The starting design is a 92-residue, mostly helical minibinder modelled against a glutathione transferase from rosids. All structures, and all gains, losses and neutral effects described here, are estimated by computation rather than measured.

Target sequence: MEETSLLSEDLYERAMACFWAKFGDDKVVTSIFQGFFLKEGKRKRKAMVEAMKHLQFLEDKLKGKRLFGGERIGFVDLALGWLANFISIFEEVVGLKIVDEDKFPLLSEWMKEFSDSPIIKDNWPPQDKMIAKFHALYDATIAAAATSK

Starting sequence: SFEEKFKKIMKEWLEDLIEIAKKHMDPEVLEEIPDPEEPGEDELEKFFDKALESMNKKDRKKFIAKDMRAQQSLFDVLEEEMKKRAKKEDDD

Structure prediction before any mutation:
């Protein structure tokens, strides 16, 4: 047993613990999804409050920066890239604006800057095609919910 | 389950980044990873930013491409969830 192997496992465990403590996928992802997709009610409103808190934290971190990594795509940009790619899809499809340019001007510019970056665009399907695909799925969920009444 | 699949993808993503950090960073920088009991969010961020900066341009592009494929996998998991919601929950 080499110290490098033990250090590797400890490094992984520490990084994972720090990541979940900060970005907890259940809290951030869940609050965003529920804010968009739950029926009107107390749970949706609570999810929206939580989502706005996470967005405000991110907005504050972008002060003085174009990207979370500064002038280049960094760790936080990559860890949160799903936010940039998914939010505009959700807003277009559901017709609900969460990242309001007046409330989150820096985050709005970040989402555009990240998504328009050549290295991201070269590796992500065209956004309009992703929107069309998800719109069809969302319309199907609305139709299914209507028939189950 | 949806949550299990999502967590698995994010876990695998972080594992890939850690393996890259181990391959490309000076050993003394690897010792800077934060203590979980006192995680400074800026410290973890700085650690992985240094890992990305230590890569040559080719390896950095490959990692970003991997990251984007992982994010497309997250979208596929969401798509699967939406397909379930489009079906009636009346199956026998």
């Amino acid at each position: 047993m080499e110290e490098t192997s033990l250090l590797s496992e400890d490094l992984y465990e520490r990084a994972m613990a720090c990541f979940w403590a900060k970005f907890g996928d259940d809290k951030v992802v869940t609050s965003i999804f529920q804010g968009f997709f739950l029926k009107e009610g107390k749970r949706k409103r609570k999810a929206m409050v939580e989502a706005m808190k996470h967005l405000q934290f991110l907005e504050d971190k972008l002060k003085g920066k174009r990207l979370f990594g500064g002038e280049r795509i960094g760790f936080v940009d990559l860890a949160l890239g799903w936010l940039a790619n998914f939010i505009s899809i959700f807003e277009e499809v559901v017709g609900l604006k969460i990242v309001d340019e007046d409330k989150f001007p820096l985050l709005s510019e970040w989402m555009k800057e990240f998504s328009d970056s050549p290295i991201i665009k070269d590796n992500w399907p065209p956004q309009d095609k992703m929107i069309a695909k998800f719109h069809a799925l969302y319309d199907a969920t609305i139709a299914a919910a209507a028939t189950s009444k | 389950s949806f949550e299990e699949k999502f967590k698995k993808i994010m876990k695998e993503w972080l594992e890939d980044l850690i393996e890259i950090a181990k391959k490309h960073m000076d050993p003394e920088v690897l010792e800077e990873i934060p203590d979980p009991e006192e995680p400074g969010e800026d410290e973890l961020e700085k650690f992985f930013d240094k890992a990305l900066e230590s890569m040559n341009k080719k390896d950095r592009k490959k990692f970003i491409a991997k990251d984007m494929r992982a994010q497309q996998s997250l979208f596929d998991v969401l798509e699967e969830e939406m397909k379930k919601r489009a079906k009636k929950e009346d199956d026998d």

Binder helix 1 lays M10, W13 and L14 against a hydrophobic patch that includes target M16, F19, W20 and F75. A loop and helix 3 flank this patch, while helix 4 runs from target I119 past W82 and F86 to L137. Below, target residues are always marked as such, and all others belong to the binder. Each design is compared with the parent sequence, the best one up to that point.

F48L, in helix 3, is predicted to be tolerated. Phenylalanine touches target A15 and F75, whereas the smaller leucine reaches only target F75, so the full ring seems dispensable. The parent sequence is unchanged.

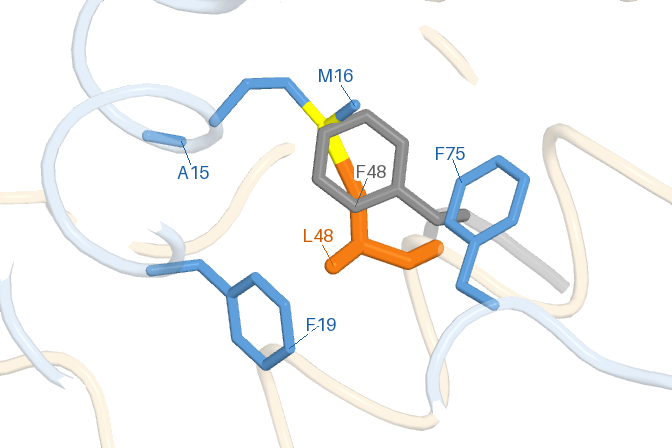
F48L beside target A15, M16, F19 and F75, with the old side chain gray, the new one orange and target residues blue. In every panel, a dashed line is a polar contact in that particular model; only those that persist from model to model count as bonds in the text.

Together, K11E, Q72E and K87R are predicted to strengthen binding. In helix 1, K11 lies against target Y12 and M16, while E11 keeps target M16 and accepts a hydrogen bond from target W20. In helix 4, E72 loosens the contact with target P125, and position 87 has no lasting partner either way. The new hydrogen bond is a plausible cause, but no mutation is isolated. All three enter the parent sequence.

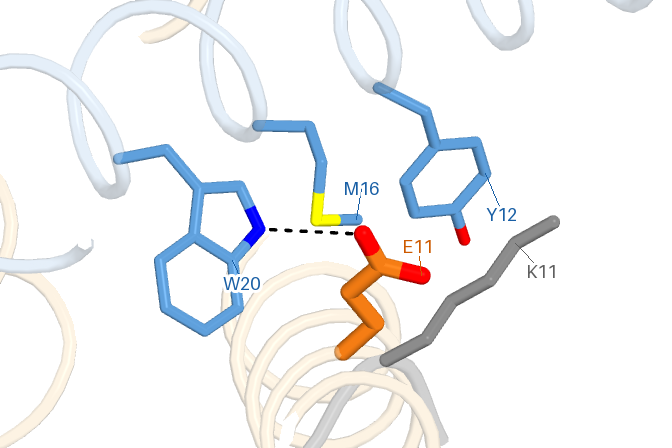
K11E with target Y12, M16 and W20.

M10D is predicted to be damaging and is not kept. Methionine spans target F19, W20 and A79, but aspartate reaches only target W20. A short, charged side chain is probably a poor match for this nonpolar pocket.

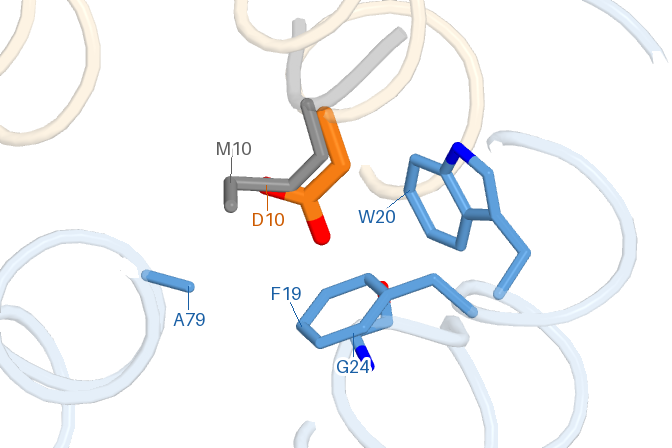
M10D among target F19, W20, G24 and A79.

With M10V, the design is again less likely to bind, by the model. Valine is nonpolar, yet it too retains only target W20. Hydrophobicity alone therefore seems insufficient without the reach of methionine, which stays.

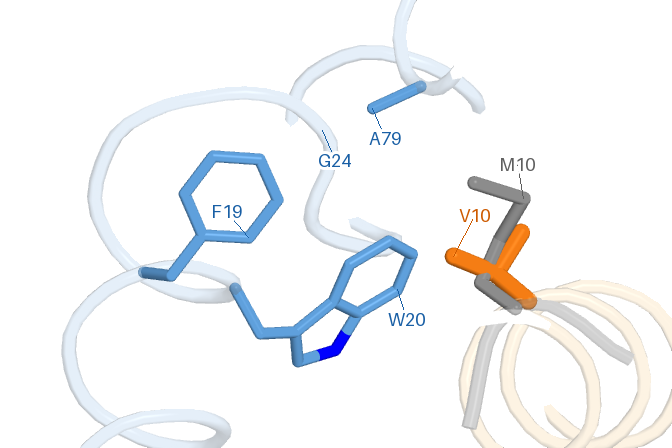
M10V among target F19, W20, G24 and A79.

The pair E31Y and E79F is predicted to be neutral. In helix 2, position 31 exchanges a backbone hydrogen bond with target R14 for contact with target L7. In helix 4, position 79 gives up its salt bridge to target K133 and nestles among target F33, F37, F134, L137 and Y138. The binder also shifts, and the gains and losses may cancel. Neither mutation is adopted.

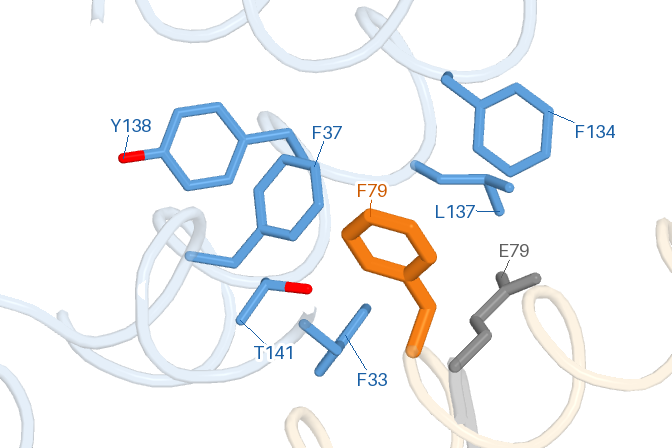
E79F with target F33, F37, F134, L137 and Y138, the old binder overlaid on the new pose.

M68P is predicted to destabilize the complex severely and is rejected. M68 rests against target N123 and W124, and with proline the model cannot place the binder reliably. Proline lacks the amide hydrogen needed within a helix, so it probably disrupts helix 4.

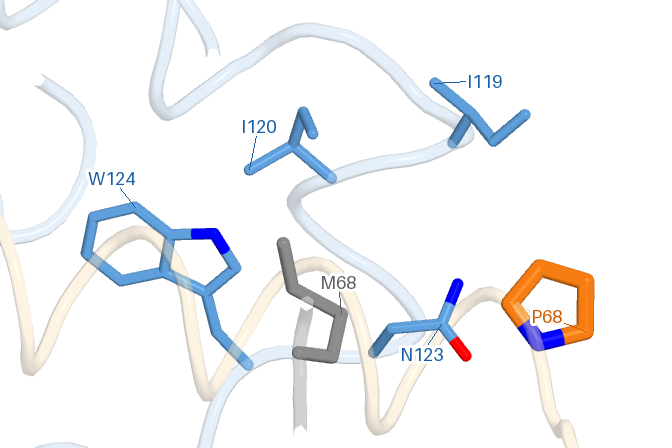
M68P overlaid on the earlier design's pose, near target I119, I120, N123 and W124.

K88L makes no appreciable difference to predicted binding. Near the end of helix 4, lysine contacts target A144 and leucine only grazes it. This peripheral site appears to contribute little, and K88 remains.

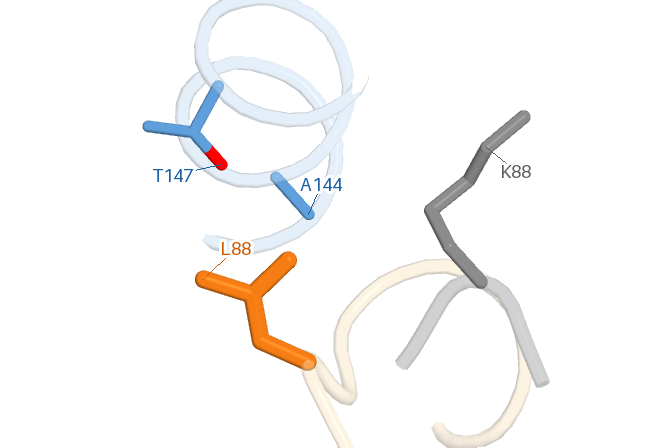
K88L near target A144 and T147, with the old binder overlaid on the new pose.

Combining L14M, G40W and A86L is predicted to weaken binding. M14 keeps the leucine's contacts with target A15, M16, F19 and F75, and loop position 40 only brushes target K22 before and after. At position 86, alanine sits closely against target A140 and T141, whereas leucine makes only glancing contact. The larger side chain may fit less well, but the loss cannot be assigned to one mutation, and the set is dropped.

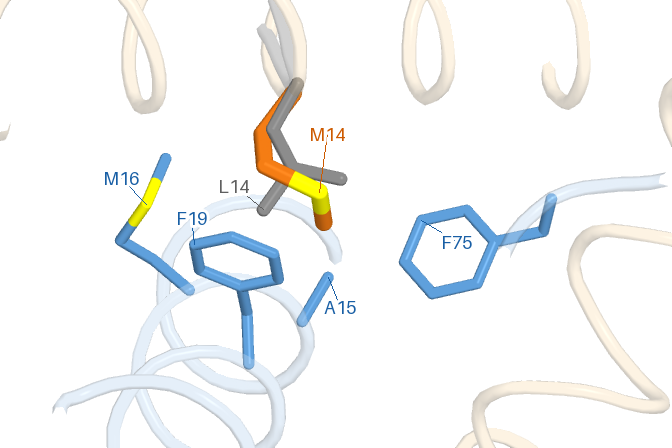
L14M with target A15, M16, F19 and F75.

R60F is predicted to be advantageous and joins the parent sequence. Near the start of helix 4, arginine has no persistent partner in its parent, while phenylalanine lies against target I119. Nearby, K61 also gains target I119, and M68 gains target I120 while losing target W124. The benefit likely comes from covering this nonpolar surface, and perhaps from removing a positive charge near target R72.

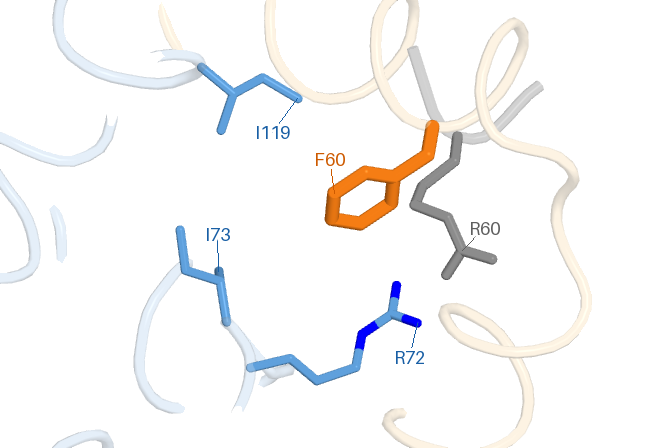
R60F with target R72, I73 and I119.

The charge reversal E53K, in helix 3, is predicted to be tolerated. Glutamate touches target R72 without a salt bridge, and lysine hardly meets it. Charge seems to matter little here, and E53 is retained.

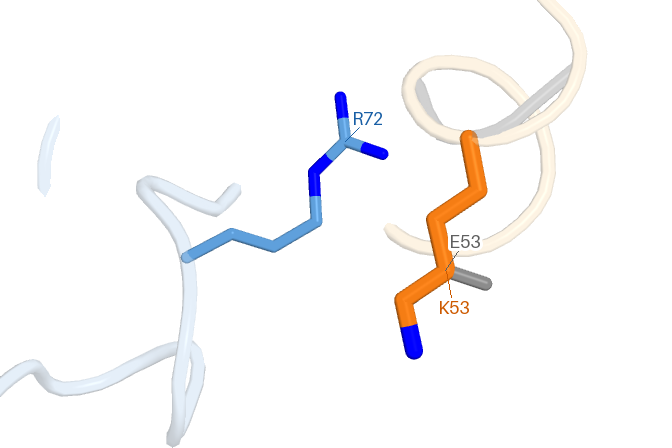
E53K beside target R72.

L74N is predicted to weaken binding sharply and is discarded. Leucine, in the middle of helix 4, contacts the rings of target W82 and F86. Asparagine holds neither, and neighbouring Q71 and E72 lose contacts too. Although similar in size, the polar amide appears unable to replace a hydrocarbon against these aromatics.

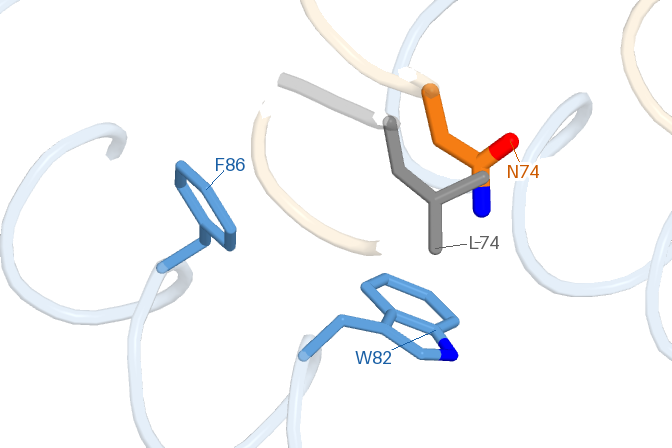
L74N with target W82 and F86.

The design carrying I33L and D67F is more likely to bind, by the model, and becomes the parent sequence. Loop position 33 keeps its contacts with target L11, R14 and A15, including the backbone hydrogen bond to target R14. In helix 4, D67 scarcely reaches target L78, whereas F67 settles against it as F63 loses that contact. Replacing a charge beside a leucine with a ring is the likelier explanation, although the two mutations are not separated.

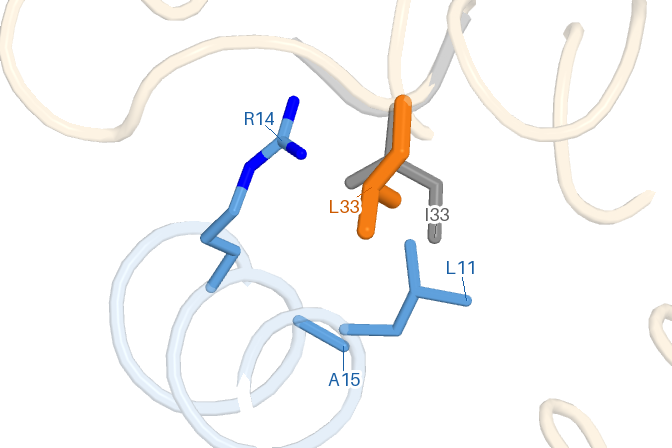
I33L with target L11, R14 and A15.

M10R, E11K and L14F together are predicted to be highly damaging, and none is kept. R10 forms a salt bridge with target D25 and a hydrogen bond to the backbone of target A79, but leaves target W20. K11 loses both target M16 and the hydrogen bond to target W20, and F14 trades target F19 for A79. The new polar bonds apparently do not compensate for the disturbed packing of helix 1.

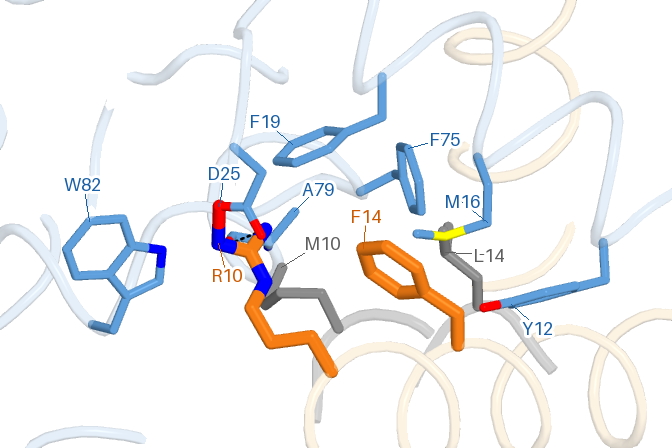
M10R and L14F with target M16, F19, D25, F75 and A79.

Combining M10R and E11K with D92N is also predicted to destabilize the complex greatly. The binder moves, R10 leaves target F19 and A79 for target A21 while still touching target W20, and K11 again has no stable partner. Terminal position 92 stays clear of the target in both forms, which suggests that the two helix 1 mutations are damaging even without L14F. The parent sequence stands.

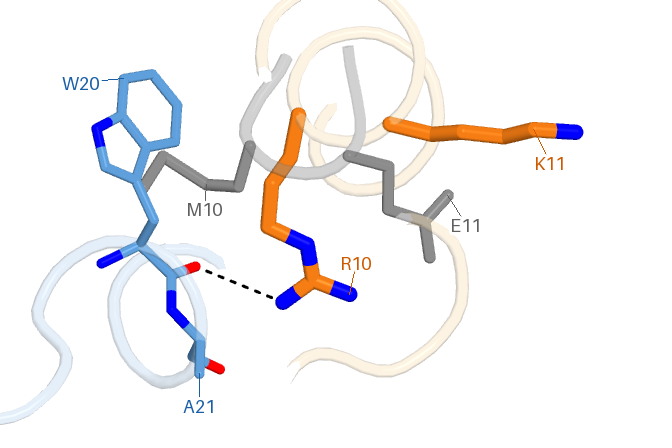
M10R and E11K near target W20 and A21, with the old binder overlaid on the new pose.

L14F alone makes the design far less likely to bind, by the model, and is rejected. Phenylalanine keeps target M16, F19 and F75 and adds target A15, so its own contacts do not explain the loss. However, L44 loses target F19 and F75, and P34 loses target C18, suggesting that the bulky ring displaces its neighbours.

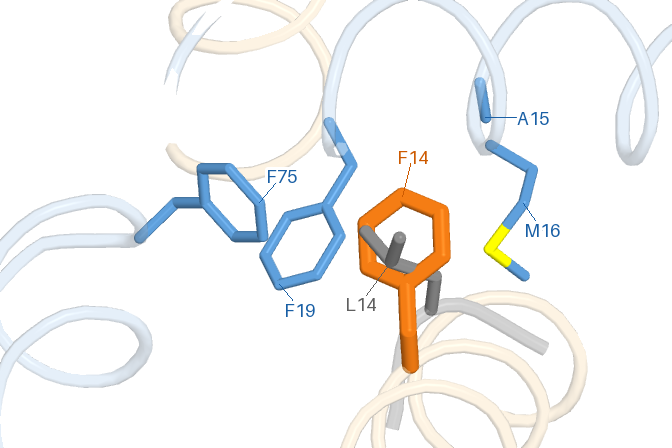
L14F with target A15, M16, F19 and F75.

A large loss of binding is predicted for L14K, E19P and E81D, which are not adopted. K14 leaves the hydrophobic patch except for slight contact with target M16, P19 loses the hydrogen bond to target Y12, and D81 gives up a marginal contact with target F33. The binder also repositions. A charge in the patch and a proline in helix 1 are both plausible causes.

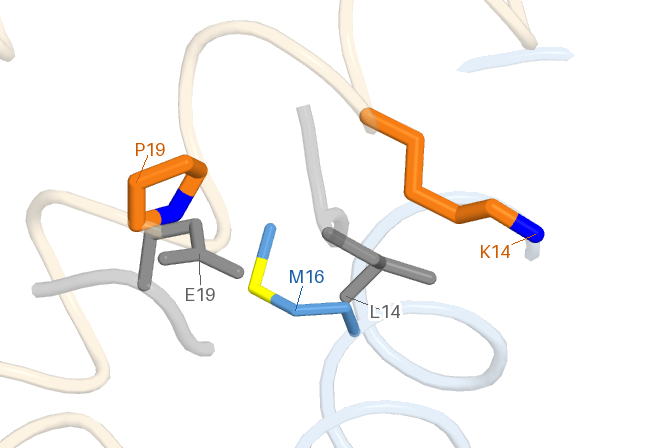
L14K and E19P with target M16, the old binder overlaid on the new pose.

F6M with W13M is predicted to be strongly damaging and is not kept. M6 retains target V29 but loses target W82. Tryptophan covers target F75, L78 and A79, whereas M13 only skims target A79. Flexible methionines probably cannot replace these broad rings, though the share of each mutation is unknown.

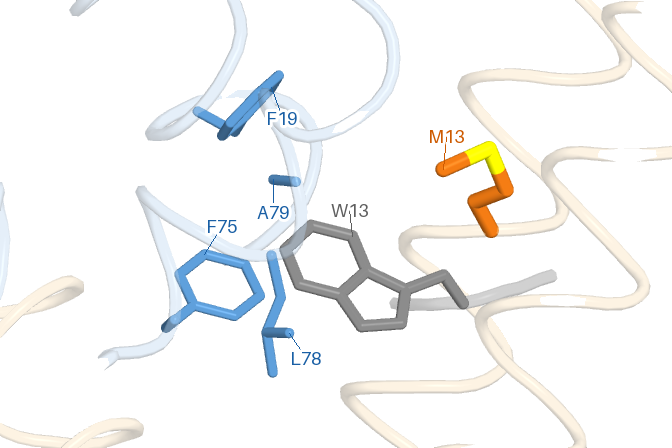
W13M with target F19, F75, L78 and A79.

The best design overall carries K11E, I33L, R60F, D67F, Q72E and K87R. It is predicted to bind far better than the starting design, with a confidently modelled interface.

Final sequence: SFEEKFKKIMEEWLEDLIEIAKKHMDPEVLEELPDPEEPGEDELEKFFDKALESMNKKDFKKFIAKFMRAQESLFDVLEEEMKKRARKEDDD

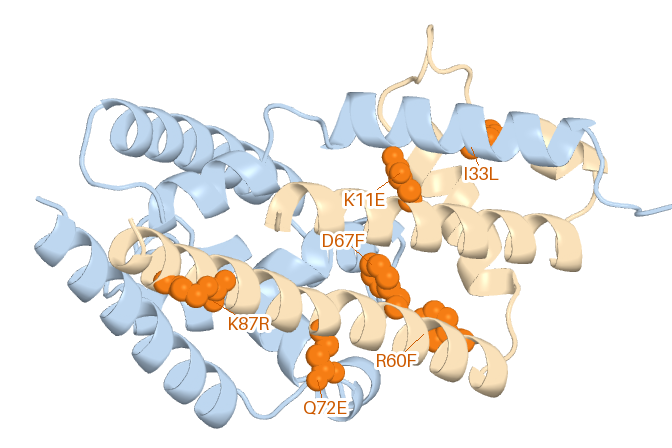
The final complex, with the target pale blue, the binder pale orange and side chains that differ from the start as orange spheres.

For this target, the predictions favor a closely fitted hydrophobic face on helix 1. Position 10 suits a long nonpolar methionine reaching target F19, W20 and A79, and position 14 suits leucine against target M16, F19 and F75. Evidence from combined mutations also supports aromatic residues at 6 and 13, and a glutamate at 11 that hydrogen bonds to target W20.

On helix 4, the predictions favor leucine at 74 against target W82 and F86, phenylalanine at 60 against target I119, and probably phenylalanine at 67 against target L78. F75, L78 and M82 extend this face toward target F134, though they are not varied here. Positions 48, 53 and 88 accept the substitutions tried. The changes to avoid are short or charged side chains at 10, a bulky ring or probably a charge at 14, a polar residue at 74, and proline within the contacting helices.